# Fitting a minibinder to a PASTA domain-containing protein

A lone tryptophan, set in a loop, was the most distinctive residue of the site on this target, a PASTA domain-containing protein from Streptomycetaceae.

The target sequence, possibly a single domain, was: MAVLPAQMSNSGGRWHLYVPLLNVPVSLWPAHEWPPAAPVPTLAERERVLDALGYSIPAQDEWSWTEDSDIPGNPATRVRLIATVTVRPVAGGTR

The 63-residue minibinder started as: QSEKLKLAKKYADIFKKEGLLADNYIVEESAGSPRLIDKETGESTPFLFNIFIDFYDKNIKNR

Predicted complex (target, then binder):
Amino acid sequence: MAVLPAQMSNSGGRWHLYVPLLNVPVSLWPAHEWPPAAPVPTLAERERVLDALGYSIPAQDEWSWTEDSDIPGNPATRVRLIATVTVRPVAGGTR
Amino acid sequence: QSEKLKLAKKYADIFKKEGLLADNYIVEESAGSPRLIDKETGESTPFLFNIFIDFYDKNIKNR
Repeated sequence: MAVLPAQMSNSGGRWHLYVPLLNVPVSLWPAHEWPPAAPVPTLAERERVLDALGYSIPAQDEWSWTEDSDIPGNPATRVRLIATVTVRPVAGGTR
Repeated sequence: QSEKLKLAKKYADIFKKEGLLADNYIVEESAGSPRLIDKETGESTPFLFNIFIDFYDKNIKNR
């Protein structure tokens, strides 16, 4: 019923996955961080992490990637890659 | 003051107005990167632009 965005991006040399929650302080958002220099997490790893956070990806949705400059409006700065997907809370609560 | 810092402060102010970031957090630059700092505890974390920008675009900008 309710759907939320989940986002994954690289910051500080690590991949981060988080579930932004409207009207919840950022410090309380469900999040996960992979070790430095780890490769892009596999789809199975992302799903495993989301499940541990209490979320699932609807069957019809897929991760989508966008890119932007590290400093918005300055194309000479390094590229940021951002993956997003729709998630739902898992019925029966959080693990 | 860097362009990234100005942008981070802009998003922090927007998120505070929306109730998504507590007033005790401030944005400052450390080692060339913006950070969110809890003024009460001194804890800091990186300011994750992708979180703030994407959330704003999908949930705030067009509502």

Each variant was made from the best design so far, called the baseline. All structures and effects on binding described here came from prediction, and none from laboratory measurement.

## Variant 1

The binder received phenylalanine in place of Lys4 in its first helix, with tyrosine in place of Asn50 and methionine in place of Ile51 in its second. The starting design had no reliable placement on the target, so the original contacts were unknown. In the prediction, these changes appeared to compromise binding. The variant could not be placed reliably either, and no single change could be blamed.

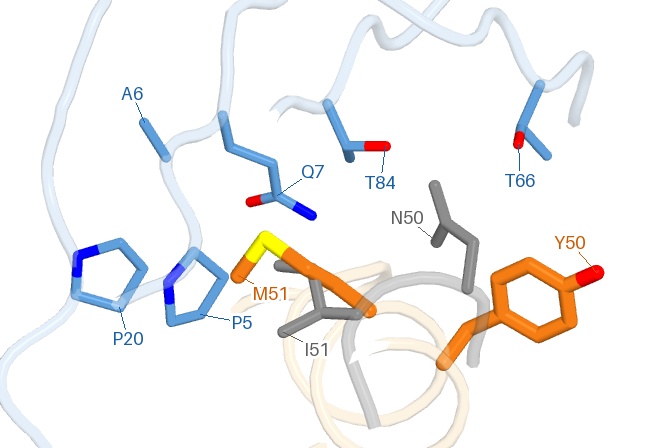
Methionine in place of Ile51 and tyrosine in place of Asn50, with the old binder overlaid on the new pose, old side chains gray, new ones orange, and target residues including Gln7 and Pro20 blue. Here and below, any dashes link polar atoms that lie close in one sampled model; only those that persist from model to model count as bonds in the text.

## Variant 2

Methionine went in place of the binder's Lys4, which had no assignable partner. Following this change, the binder was predicted to bind more weakly. A positive charge had gone, but the pose remained too uncertain to show why that might matter.

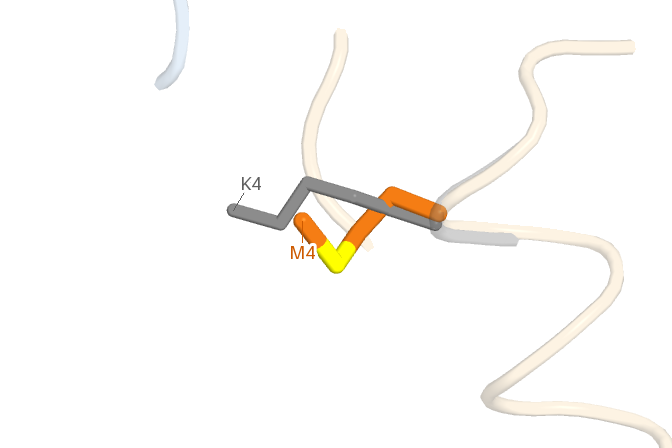
Methionine in place of Lys4, with the old binder overlaid and no target residue near enough to draw.

## Variant 3

The binder took isoleucine in place of Phe15 and arginine in place of Glu18 in the first helix, plus leucine in place of Phe49 in the second. None had known contacts. Had these changes gone ahead, the baseline would have been the better predicted binder. Two rings were removed and a charge reversed, with no trustworthy pose to explain the result.

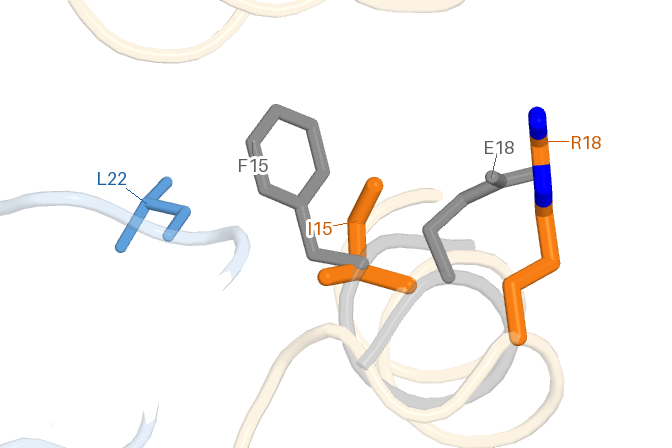
Isoleucine in place of Phe15 and arginine in place of Glu18, with the old binder overlaid and target Leu22 shown.

## Variant 4

Tryptophan in place of the binder's Lys4 put a bulky ring at a position whose contacts were still undefined. Given this change, the model expected diminished binding. Again no dependable pose emerged. Every hydrophobic replacement here had fared worse, hinting that the lysine was useful, and the starting design remained the baseline.

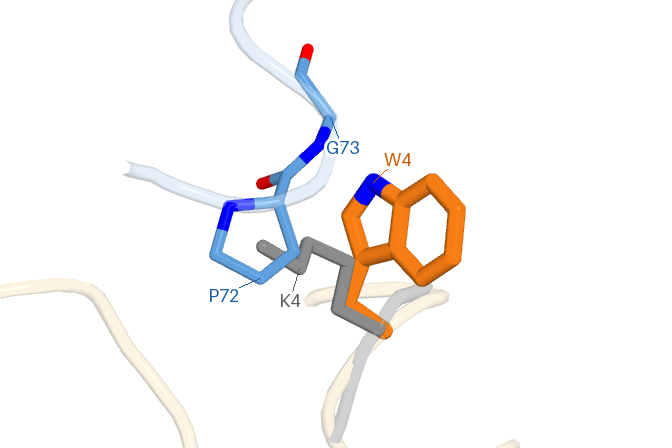
Tryptophan in place of Lys4 near target Pro72 and Gly73, with the old binder overlaid.

## Variant 5

The binder received glutamate in place of Ser33 in its second strand, with methionine in place of Phe49 and arginine in place of Ile53 in its second helix. The old residues had no established partners. In the model, this variant seemed to bind more strongly than the baseline, and all three changes were carried forward.

A credible pose now appeared. Binder Glu33 formed salt bridges with target Arg78 and Arg80, although it also lay near the like charge of target Asp70. Binder Arg53 paired with target Asp68, and both it and binder Met49 rested against target Pro72. Complementary charges beside a nonpolar contact plausibly settled the orientation, but the credit belonged to the group.

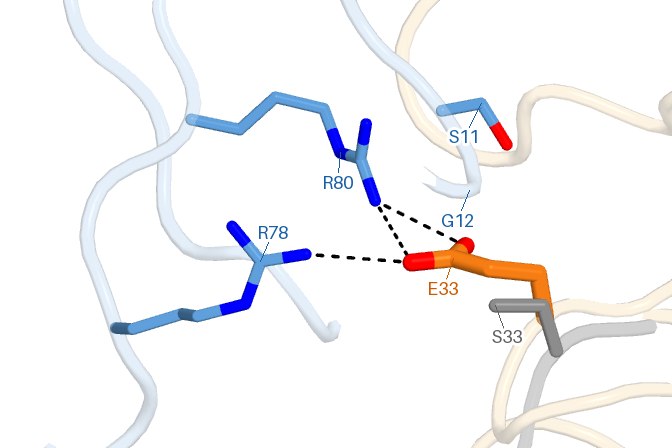
Glutamate in place of Ser33 near target Ser11, Gly12, Arg78 and Arg80, with the old binder overlaid.

## Variant 6

Tyrosine went in place of the binder's Asn59, which touched target Leu22 from late in the second helix. The predicted interaction was essentially unaffected, so the asparagine stayed. The tyrosine kept that contact and reached target Leu4, as did binder Phe55. The extra packing apparently added little, perhaps because it was peripheral.

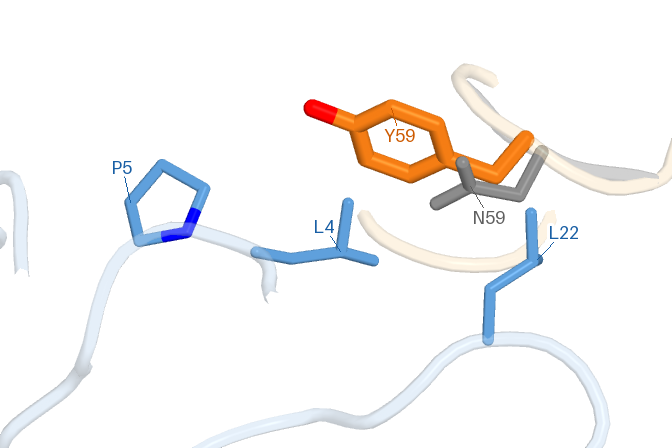
Tyrosine in place of Asn59, with target Leu4, Pro5 and Leu22.

## Variant 7

Histidine went in place of the binder's Met49, which lay against target Pro72. By the calculation, this appeared to compromise binding, and the change was dropped. The binder could no longer be placed with confidence. A flexible, nonpolar chain probably suited the proline better than a rigid, more polar ring.

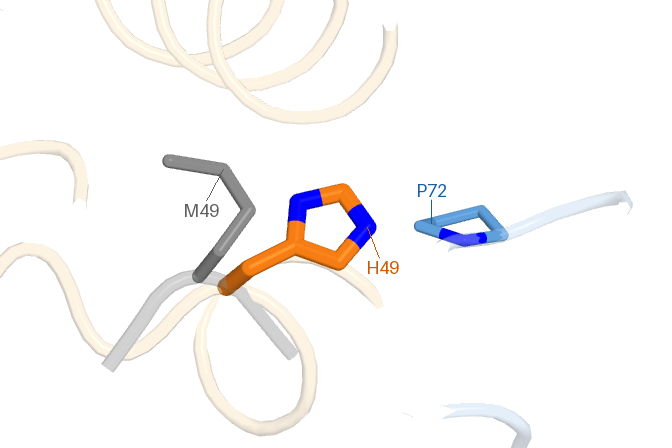
Histidine in place of Met49, with target Pro72.

## Variant 8

Lysine in place of the binder's Glu33 reversed a charge that paired with target Arg78 and Arg80 and sat close to target Asp70. Following the change, the binder was predicted to bind far more weakly. Its pose became uncertain, and the glutamate stayed. Repulsion from the arginines likely outweighed any attraction to the aspartate.

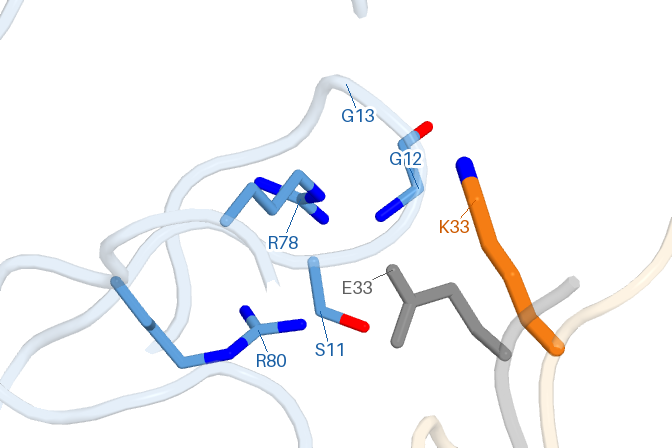
Lysine in place of Glu33, overlaid on the earlier pose, with target residues including Gly12, Arg78 and Arg80.

## Variant 9

Asparagine went in place of the binder's Ile51, which touched target Gln7. Had it been adopted, it would have roughly matched the baseline in predicted binding.

The asparagine made a backbone hydrogen bond with target Gln7, hydrogen-bonded to target Ser9 and Tyr18, and packed against target Tyr18 and Ile82. Elsewhere, binder Phe55 gained target Pro5, but binder Phe15 lost target Val26 and Trp29, and binder Leu20 lost target Asn23. The gains may have been offset by that lost packing and the cost of stripping water from an amide. The baseline stood.

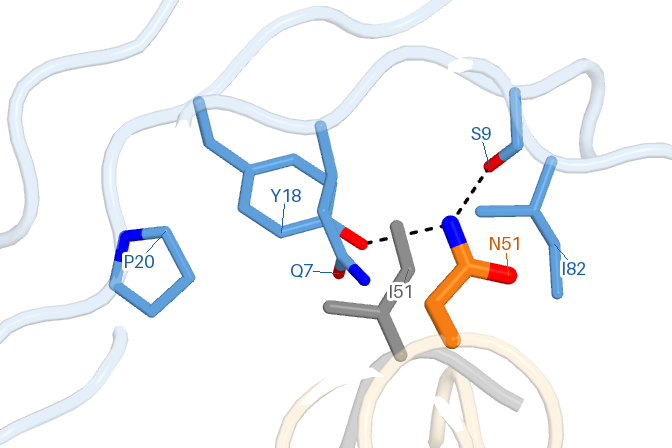
Asparagine in place of Ile51, with target Gln7, Ser9, Tyr18, Pro20 and Ile82.

## Variant 10

Tyrosine went in place of the binder's Phe55, a second-helix residue nestled among target Pro20, Leu21, Leu22 and Trp29. Given this change, the model expected improved binding, and the variant became the baseline.

The ring kept target Leu22 and Trp29, gave up Pro20 and Leu21, and gained a hydrogen bond to the backbone of target Asn23. Binder Asn50 meanwhile lost its hydrogen bond to target Arg80. The likeliest source of the gain was the added hydroxyl, which could satisfy a backbone group while the ring stayed packed.

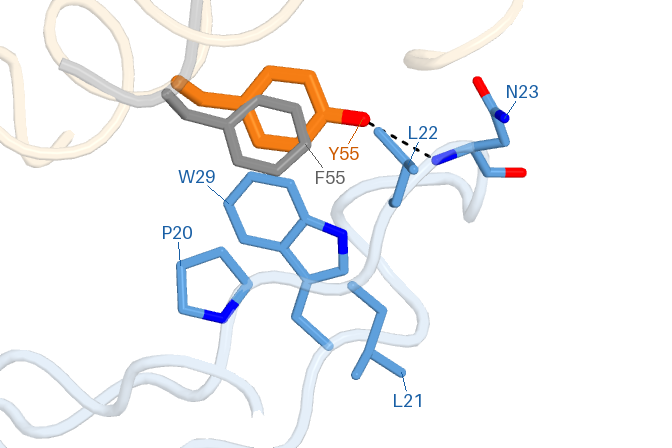
Tyrosine in place of Phe55, with target Pro20, Leu21, Leu22, Asn23 and Trp29.

## Variant 11

Phenylalanine went in place of the binder's Leu20, a loop residue that leaned on target Asn23 and Val24 and shared a main-chain hydrogen bond with target Val26. As modelled, the variant seemed to bind far less strongly than the baseline, and it was set aside. No reliable pose remained. With the backbones so close, there was probably little room for the larger ring.

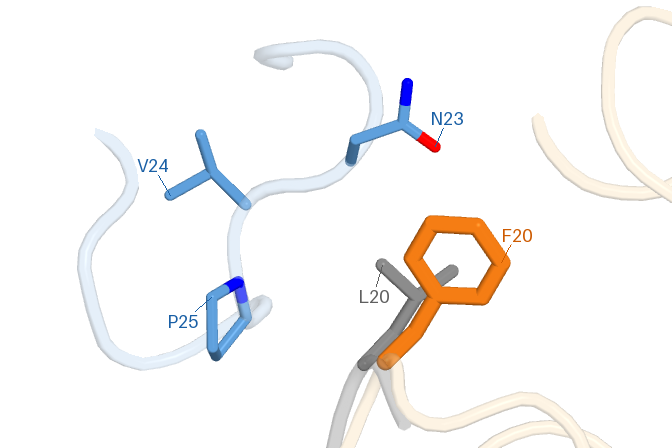
Phenylalanine in place of Leu20, with target Asn23, Val24 and Pro25.

## Variant 12

Glycine in place of the binder's Phe15 removed a ring that contacted target Val26 and Trp29. The computed interaction suffered, so the phenylalanine was kept. The placement became doubtful, which could have reflected lost hydrophobic packing, glycine's tendency to loosen a helix, or both.

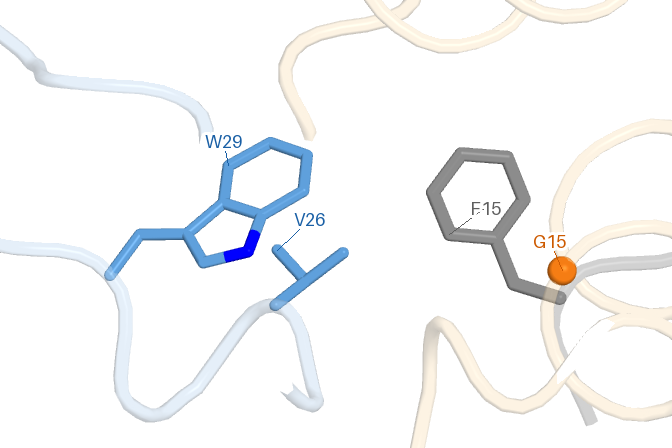
Glycine in place of Phe15, with target Val26 and Trp29.

## Variant 13

The binder took tyrosine in place of Phe15, threonine in place of Ile51 and phenylalanine in place of Arg53. On the target, the first of the old residues had touched Val26 and Trp29, the second Gln7 and Tyr18, and the third Asp68 and Pro72. In the prediction, the combination appeared to compromise binding severely, and it was discarded. No convincing pose survived. Added polarity at two packing positions and the loss of a salt bridge could each have contributed, but their effects could not be separated.

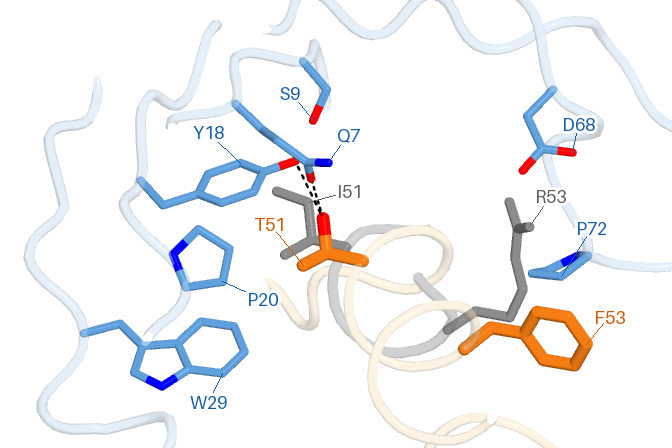
Threonine in place of Ile51 and phenylalanine in place of Arg53, with target residues including Gln7, Tyr18, Asp68 and Pro72.

## Variant 14

Methionine went in place of the binder's Arg53, which paired with target Asp68 and lay along target Pro72. Following this change, the binder was predicted to bind about as strongly as before, leaving the baseline unchanged. Methionine preserved the proline contact without the salt bridge, while binder Leu7 slipped off the same proline. That suggested the charge at position 53 was dispensable.

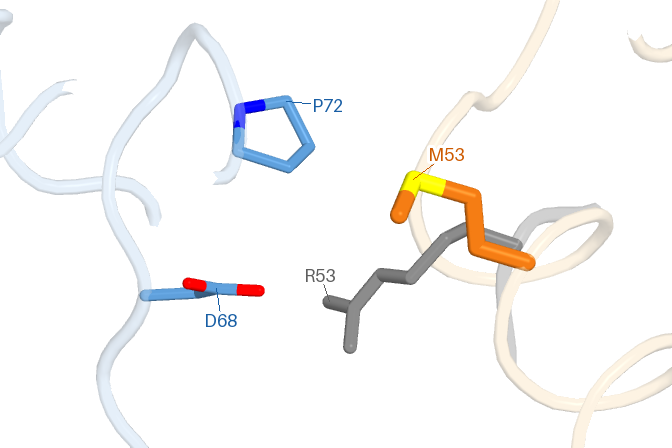
Methionine in place of Arg53, with target Asp68 and Pro72.

## Variant 15

Methionine went in place of the binder's Ile51, which contacted target Gln7 and Tyr18. With this change, the baseline was outperformed by a wide margin in predicted binding, and the methionine was carried forward.

It kept target Tyr18 and traded target Gln7 for Trp29, while binder Pro46 gained target Gly12. The longer, unbranched chain probably fitted against both aromatic rings in a way isoleucine could not. The same change had been part of the first variant, where its companions or the lack of a settled pose may have masked its value.

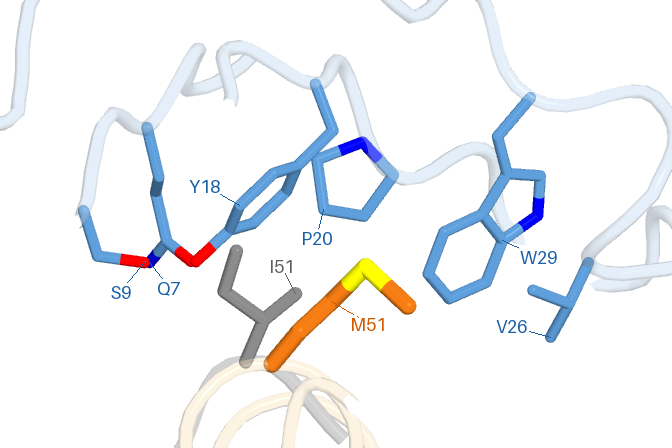
Methionine in place of Ile51, with target residues including Gln7, Tyr18 and Trp29.

## Variant 16

Tryptophan went in place of the binder's Tyr55, which packed against target Leu22 and Trp29 and hydrogen-bonded to the backbone of target Asn23. Given this change, the model expected greatly diminished binding, and the tyrosine stayed. The pose was no longer dependable. The indole lacked the hydroxyl and was probably too bulky for a space that had accepted single rings.

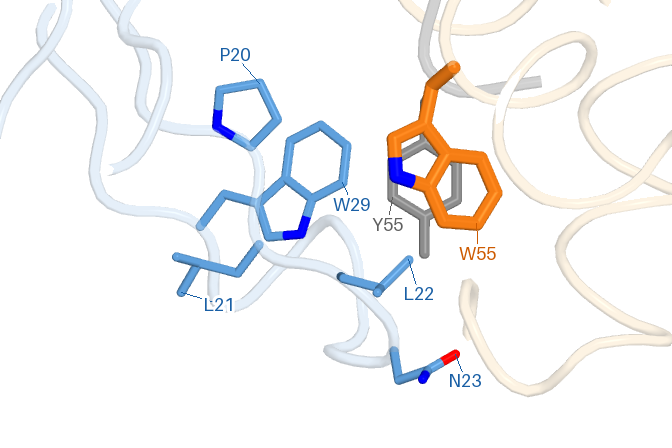
Tryptophan in place of Tyr55, with target Pro20, Leu21, Leu22, Asn23 and Trp29.

## The final design and what the predictions favored

Variant 15 was the best overall, with a confidently modelled interface and far better predicted binding than the start. It differed from the starting binder at Glu33, Met49, Met51, Arg53 and Tyr55.

Its sequence was: QSEKLKLAKKYADIFKKEGLLADNYIVEESAGEPRLIDKETGESTPFLMNMFRDYYDKNIKNR

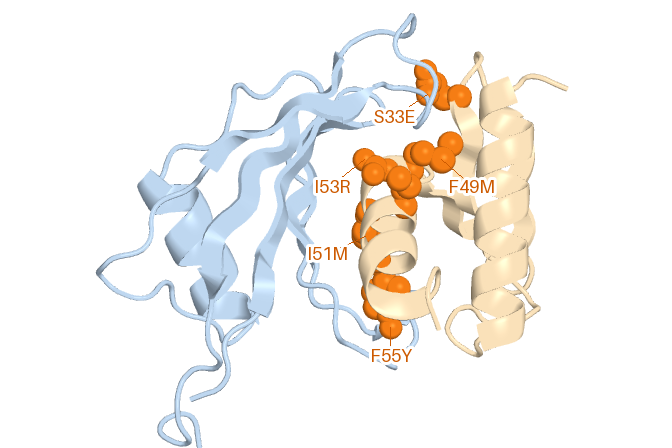
The final complex, with the target pale blue, the binder pale orange and side chains that differ from the start as orange spheres.

The predictions favored well-fitted packing around the target's Tyr18, Val26 and Trp29. On the binder, that meant a flexible methionine at 51, a tyrosine at 55 that could also reach the target backbone, phenylalanine at 15 and leucine at 20. Larger rings at 20 or 55 and glycine at 15 were changes to avoid, while extra hydrogen bonds at 51 or packing at 59 brought no clear gain.

Along the target's stretch from Asp68 to Arg80, the predictions favored an acidic binder residue at 33, facing target Arg78, and strongly disfavored lysine there. They also favored keeping binder Lys4, which ultimately formed a salt bridge with target Asp70. Against target Pro72, they preferred methionine to histidine at binder position 49 and accepted a long, flexible side chain at 53, whether charged or not.